# Side-chain replacements in a minibinder against a YhgA-like protein

The starting design was an 83-residue minibinder that set three helices and an N-terminal loop against its target, a putative transposase with a YhgA-like domain. All structures here were predicted, and each verdict on binding came from assessing those models rather than from measurement.

Target sequence: MHRKKRKNGNAFALVEKDVFLRDRAMVRRYLPDILGKVLARIWIDVDFHDLFSKDPQGTLAENGVHLPENMYLEFQKPDADRPRIVVYERKPNSKFKVRVFYLQLVMMAGK

Starting binder: NLANPEGGVPMTPGMARRLLHFFIRVVAKMLKRGGLKPYEDFRLRKLKKAIKKLQKSGKSDYDQLMLLLQKMEEIREEEAAAQ

Structure prediction before any mutation:
Amino acid sequence: MHRKKRKNGNAFALVEKDVFLRDRAMVRRYLPDILGKVLARIWIDVDFHDLFSKDPQGTLAENGVHLPENMYLEFQKPDADRPRIVVYERKPNSKFKVRVFYLQLVMMAGK
Amino acid sequence: NLANPEGGVPMTPGMARRLLHFFIRVVAKMLKRGGLKPYEDFRLRKLKKAIKKLQKSGKSDYDQLMLLLQKMEEIREEEAAAQ
């Protein structure tokens, strides 16, 4: 009995089961594929777009993807043709943040 | 990964395959659930037709994904022109 929006068989599932990304190395290794799926789904699913725009990390958590405490996302250009998701790491005891990577789906228009 | 701000993620063949299959499943699921606004339904049915054509084309998953993204842009342009 697969369920829509149940964590065990949702056809929209970003992951098969909850994934806890504990550090930057795991984030760099596993998160890009997940975010690619987010970007594809955003174009199709207006409700998901709205949820992710308002709370990217909360939306990932509801979909079984848990980031390290010191890392967060920024959803840039949500109204553009090519929205971008940027992943940041905040250093302990610092207001300093470091961009770890970004993801943006790119098309070759007119080719 | 220090201060290299160009840190965009390249698309690997495996990532392209997984993303293409995910996209196809989401389109099919939304069409089956219904509750779509007329323009959403029209747009997704056009994508479904394009997907079926691409799946028969013999092209790589990467090429199919790139052509699908191009089709999405074409649909948006058509919608803008039709107003």

Binder V9 lay against the target strand spanning F101 to L103. Helix 1 ran along the target's helical face, with binder R18 forming a salt bridge to target D33 and binder L19, F22, F23, V26 and M30 supplying a nonpolar surface. Binder R43, L47 and M72, from helices 2 and 3, gathered around target W43, while binder E73 and R76 reached toward target D81 and R82.

## F to E at position 22 and M to W at position 72

In the presence of both replacements, predicted binding appeared diminished. Binder F22 had rested against target K37 and R41, and binder M72 against target W43. The candidate could not be placed reliably, so there were no new contacts to interpret, and neither replacement could be singled out.

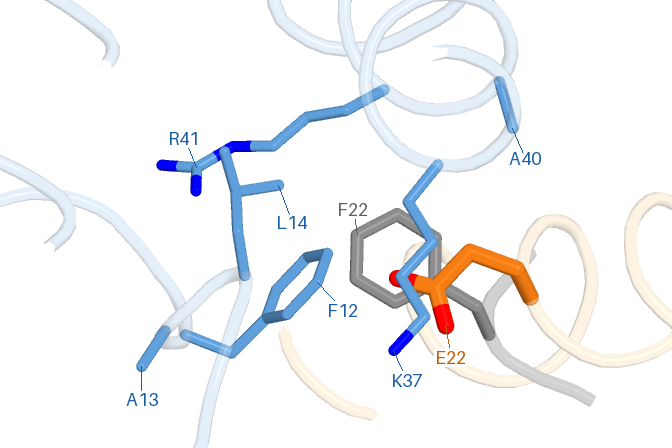
F to E at position 22 near target F12, K37 and R41, with the old side chain gray, the new one orange and target residues blue. Dashes in these pictures mark polar contacts in a single prediction; the text follows the consensus of the predictions, so the two can differ.

## E to L at position 6 and R to W at position 43

Modelled engagement of the target by this candidate persisted essentially unchanged. The binder shifted, and its new L6 met target L103 and L105, where the glutamate had only grazed R99 and Y102. Binder position 43, however, lost its hold on target W43. A gain may have offset a loss; the starting design was retained.

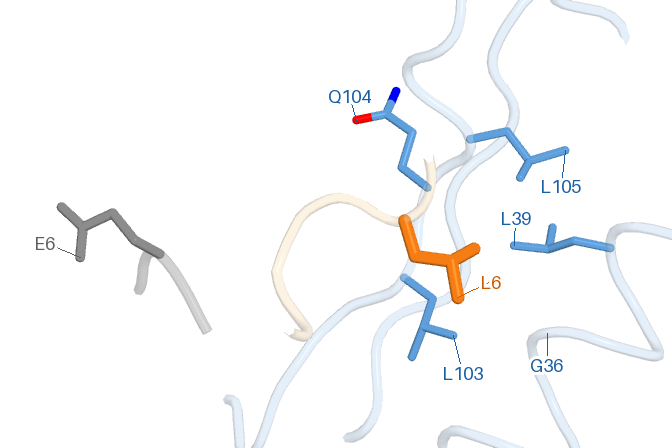
E to L at position 6 near target L103 and L105, with the old binder laid onto the new pose.

## F to V at position 22

With valine here, predicted binding came out weaker than for the starting design. No dependable pose emerged. Valine is nonpolar but short, and probably could not cover the aliphatic stems of target K37 and R41 as the ring had.

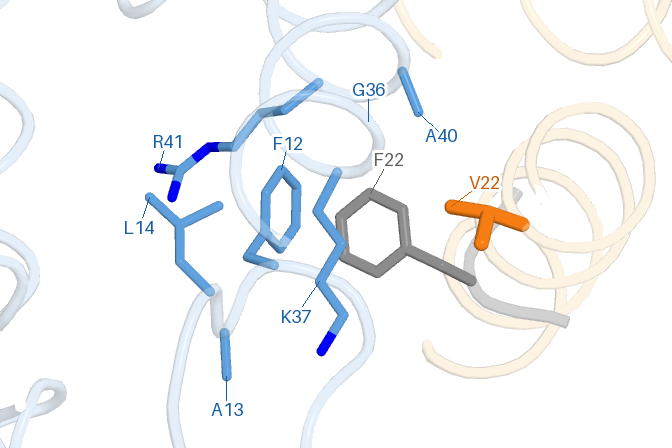
F to V at position 22 beside target F12, K37 and R41.

## R to V at position 25

In the presence of this replacement, computed binding appeared unaffected. Both side chains merely brushed target A11 from helix 1, suggesting a peripheral position. The valine was not kept.

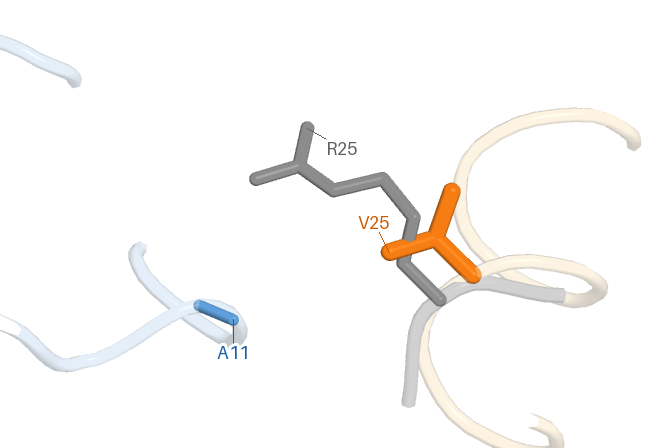
R to V at position 25 beside target A11.

## L to A at position 44

Predicted engagement by the alanine candidate intensified greatly, making it the best design so far. Binder L44 in helix 2 had leaned on target I44, whereas alanine made no lasting contact. Binder F23 also left target I44, and binder E40 gained a hydrogen bond to the backbone of target V46. Removing bulk may have let helix 2 settle more favorably.

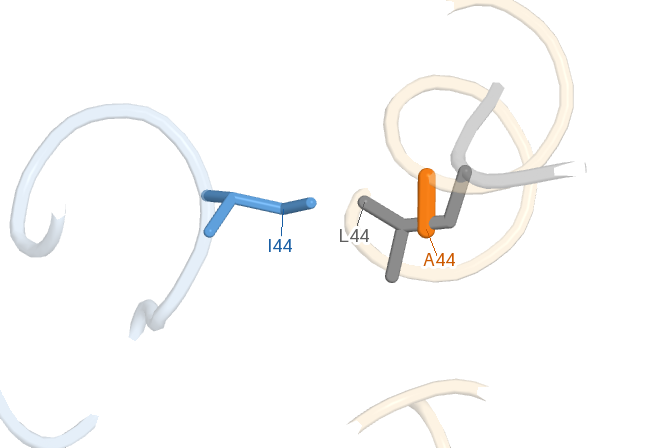
L to A at position 44 beside target I44.

## L to F at position 19 and M to F at position 30

With both phenylalanines, modelled binding came out far weaker than for the best design so far. Binder position 19 kept target G36 and L105 but lost K37, while position 30 added target F12 to I44 and D45. Binder M15 also left target L103. The rigid rings may have fitted poorly beneath helix 1, though their effects could not be separated.

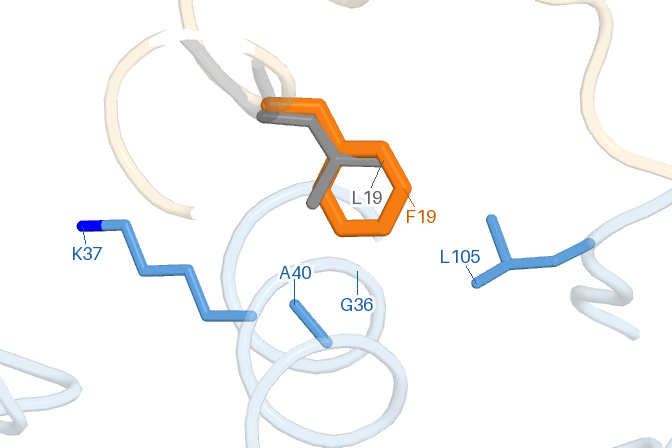
L to F at position 19 among target G36, K37, A40 and L105.

## M to W at position 72 and R to W at position 76

In the presence of two tryptophans on helix 3, predicted binding appeared diminished. Binder position 72 still touched target W43. Binder W76 lay across target D79, A80 and D81, but lacked the arginine's salt bridge to D81 and hydrogen bond to its backbone. Either those polar losses or the bulk at position 72 could have been responsible.

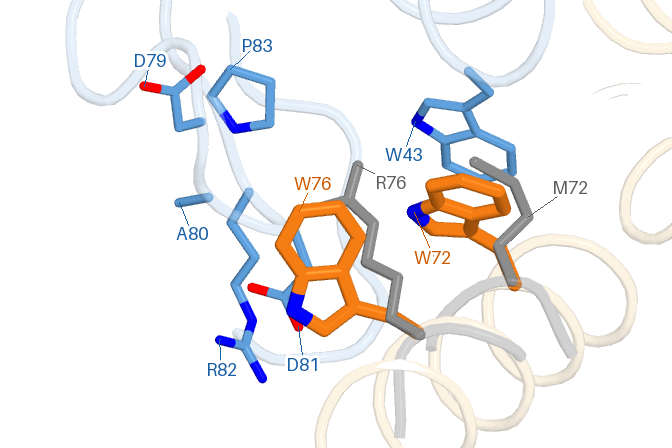
M to W at position 72 and R to W at position 76 near target W43, D79, A80 and D81.

## R to Y at position 43

Computed engagement by this candidate waned sharply. Binder R43 had both lain against target W43 and hydrogen-bonded to its backbone, whereas tyrosine scarcely reached it. Binder M30 and L47 lost target D45 and W43 respectively, and the bond from binder E40 to target V46 disappeared. Arginine's long stem and hydrogen-donating tip seemed to steady this whole region.

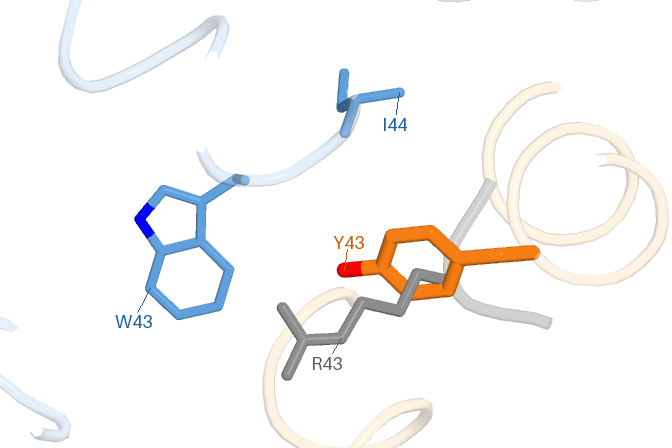
R to Y at position 43 beside target W43 and I44.

## F to Y at position 22 and F to R at position 23

With this pair, predicted binding came out about equal to that of the best design so far. Binder Y22 preserved the ring's contacts with target F12 and K37, adding A40 and a hydrogen bond to the F12 backbone. Binder R23 touched target A40, as the phenylalanine had. Binder G7 and M15 lost target Y102 and L103 respectively, perhaps cancelling any gain, and the pair was not kept.

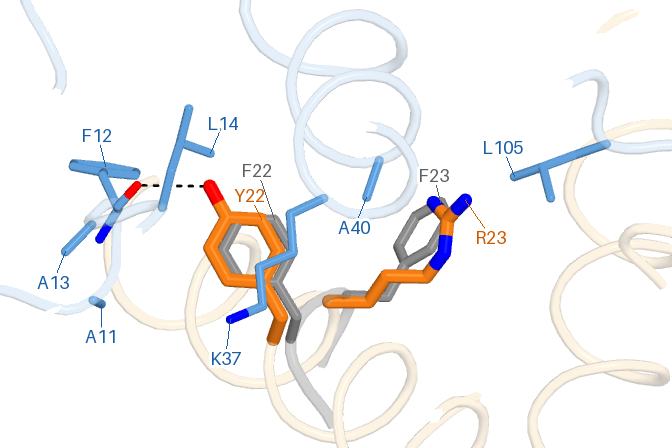
F to Y at position 22 and F to R at position 23 near target F12, K37 and A40.

## E to L at position 6

In the presence of this leucine, now with binder R43 intact, modelled binding appeared enhanced, and the replacement was carried forward with A44. Binder E6 had made a backbone hydrogen bond with target R99; L6 instead rested on target L103.

The loop also changed its backbone pairing. Binder G7 and V9 released target Y102, while binder L6 and G7 bonded to target Q104, and binder P5 to target V106. A nonpolar side chain against target L103 plausibly favored this new register.

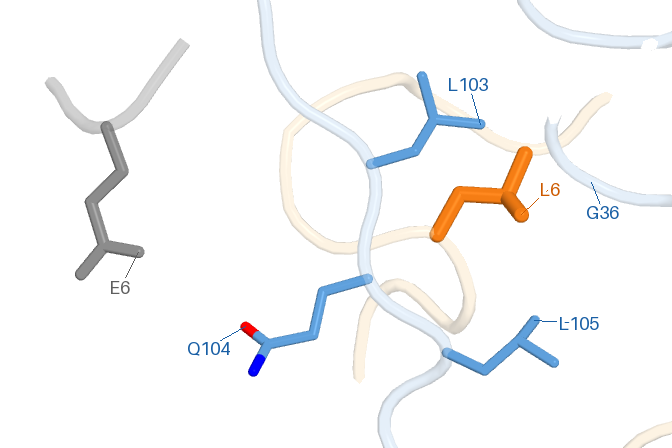
E to L at position 6 near target L103, Q104 and L105, with the old binder laid onto the new pose.

## F to N at position 23 and R to Y at position 43

Predicted engagement by this candidate waned greatly, and its placement was too uncertain to read. Previously, binder F23 had covered target A40 and binder R43 had held target W43. The tyrosine had already been costly alone, so the asparagine's contribution remained unknown.

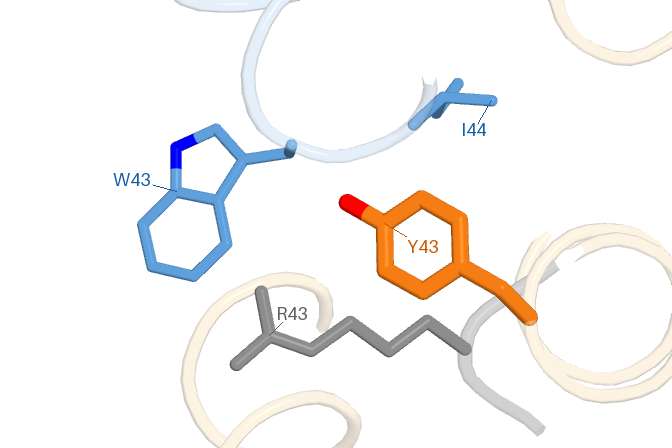
R to Y at position 43 near target W43 and I44.

## N to T at position 1

With threonine at the N terminus, computed binding came out about level with the best design so far. Neither residue made a persistent contact with the target, and the asparagine stayed.

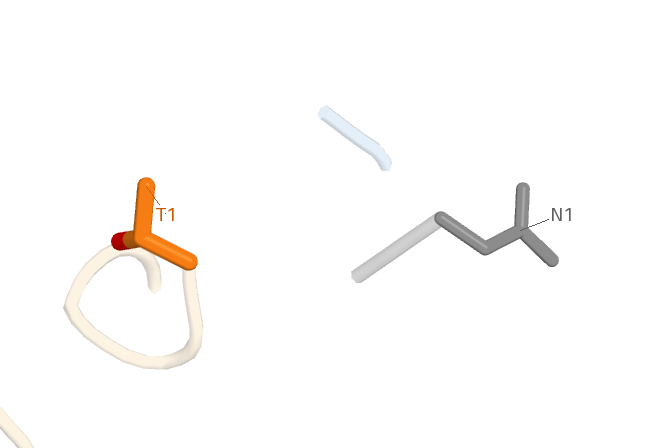
N to T at position 1, with the old binder laid onto the new pose and no target residue near enough to draw.

## E to L at position 40 and R to K at position 76

In the presence of these replacements, predicted binding appeared greatly diminished. Binder L40 touched target I44 but could not supply the glutamate's hydrogen bond to the V46 backbone. Binder K76 lay against target W43, and the salt bridge to D81 was gone. The binder shifted, its P5 and L6 losing their contacts as V9 regained its bond to target Y102. Either lost polar interaction might have started this rearrangement.

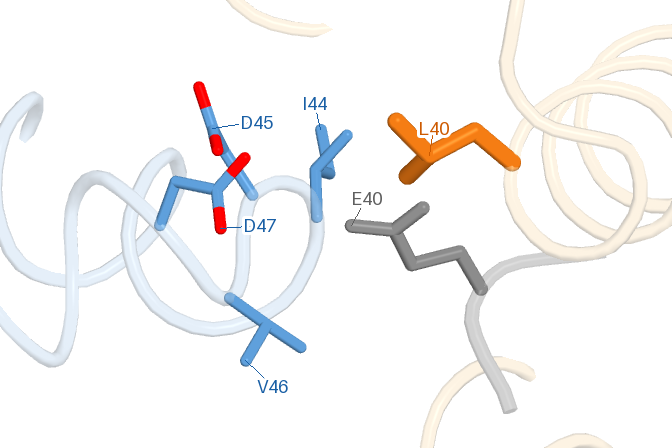
E to L at position 40 beside target I44, D45, V46 and D47.

## M to F at position 72

Modelled engagement by the phenylalanine candidate fell steeply. The ring touched target W43 as methionine had, but binder R43 and L47 no longer lay against that tryptophan, and binder L6 lost its backbone bond to target Q104. Flexible methionine probably shared the tryptophan with its neighbors in a way that a rigid ring could not.

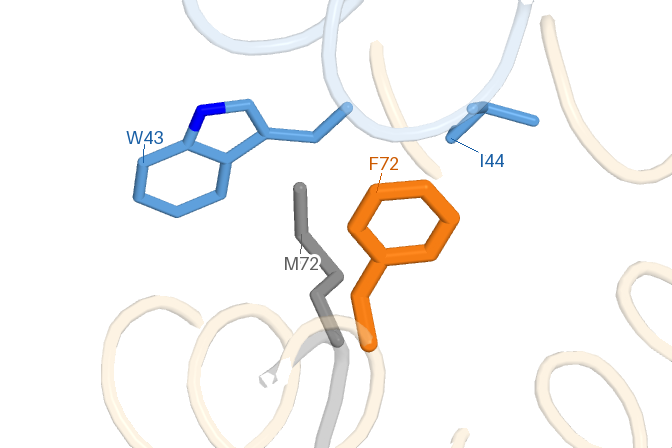
M to F at position 72 near target W43 and I44, with the old binder laid onto the new pose.

## E to M at position 73

With methionine here, predicted binding came out far weaker than for the best design so far. Binder E73 had rested on target M107, close to the like charge of D81, while methionine only skimmed M107 and M108. Removing that repulsion might have been expected to help, and the contacts did not readily explain so large a loss.

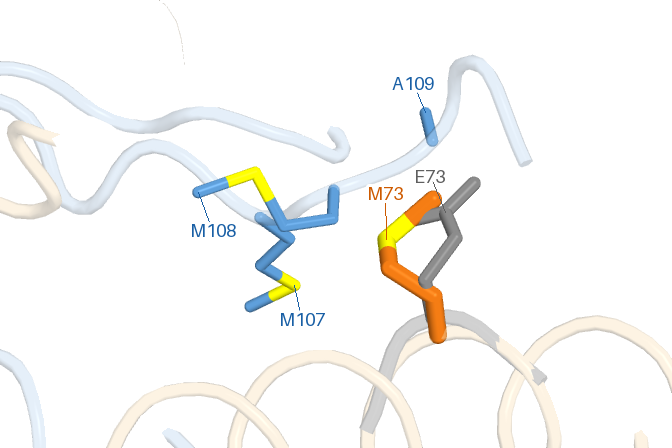
E to M at position 73 beside target M107, M108 and A109.

## Y to K at position 39 and R to E at position 76

In the presence of this pair, computed binding appeared enhanced, and both were carried forward. Binder K39 gave up the tyrosine's contact with target V46. Binder E76 exchanged the arginine's salt bridge to target D81 for one to R82, and hydrogen-bonded to target W43. These gains may have outweighed the like charge of D81 nearby, although neither replacement was tried alone.

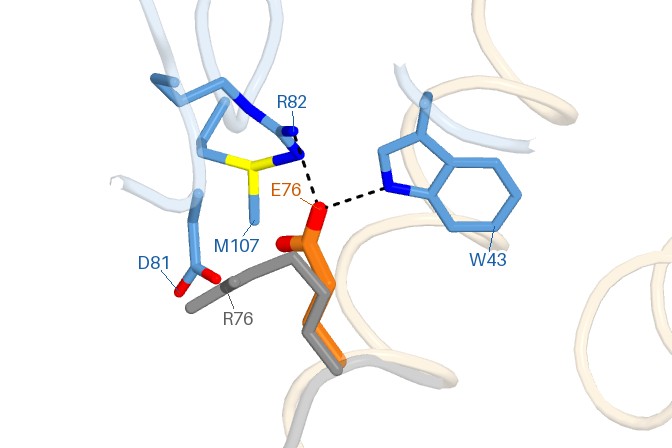
R to E at position 76 among target W43, D81, R82 and M107.

## R to W at position 43

Predicted engagement by this candidate waned sharply. The binder's new tryptophan touched target W43 and I44 but lacked the arginine's hydrogen bond to the target backbone. Binder L69 gained contact with target W43, while binder L19, K37 and L47 lost target G36, V46 and W43 respectively. Aromatic surface again seemed a poor substitute for arginine's reach and polar tip.

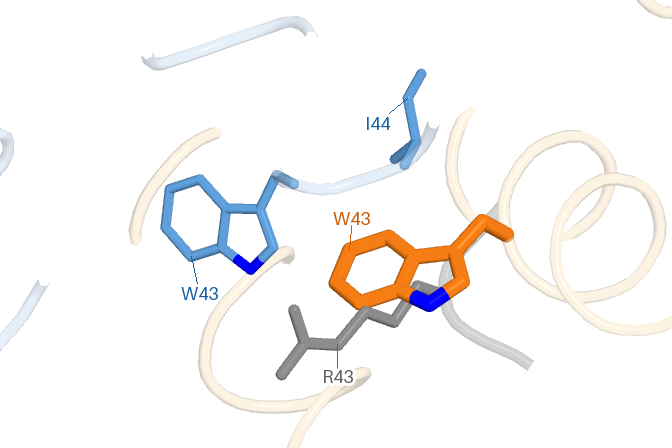
R to W at position 43 beside target W43 and I44.

## What this target wants from a binder

The best design overall was predicted to bind far better than the start. It carried E to L at position 6, Y to K at position 39, L to A at position 44 and R to E at position 76.

Final binder: NLANPLGGVPMTPGMARRLLHFFIRVVAKMLKRGGLKPKEDFRARKLKKAIKKLQKSGKSDYDQLMLLLQKMEEIEEEEAAAQ

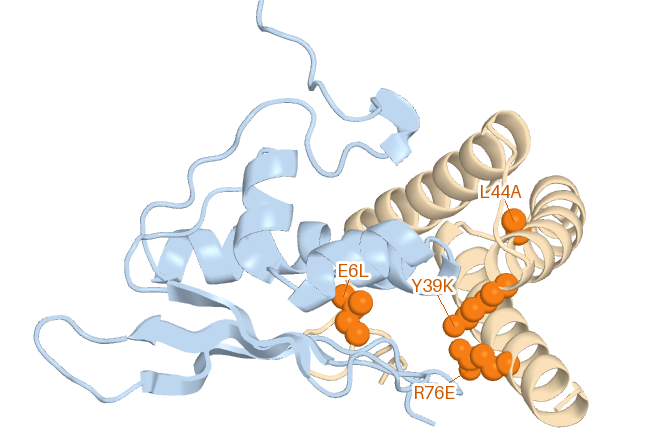
The final complex, with the target pale blue, the binder pale orange and side chains that differ from the start as orange spheres.

The predictions favored a binder loop that paired its backbone with target Q104 and V106 and placed nonpolar L6 and V9 on target L103. On helix 1, they favored an aromatic ring at position 22 against target F12 and K37, alongside nonpolar L19 and M30 and the salt bridge from binder R18 to target D33. Binder positions 1 and 25 tolerated the replacements tried.

Around target W43, the models preferred arginine at binder position 43, flexible methionine at 72 and a small alanine at 44. They also favored glutamate at 73 beside target M107 and, on evidence from paired replacements only, glutamates at 40 for the target V46 backbone and at 76 for target W43 and R82.

The predictions argued against valine at binder position 22, methionine at 73, paired phenylalanines at 19 and 30 and, most consistently, aromatic rings at 43 or 72, where flexible side chains appeared better able to share the target's tryptophan.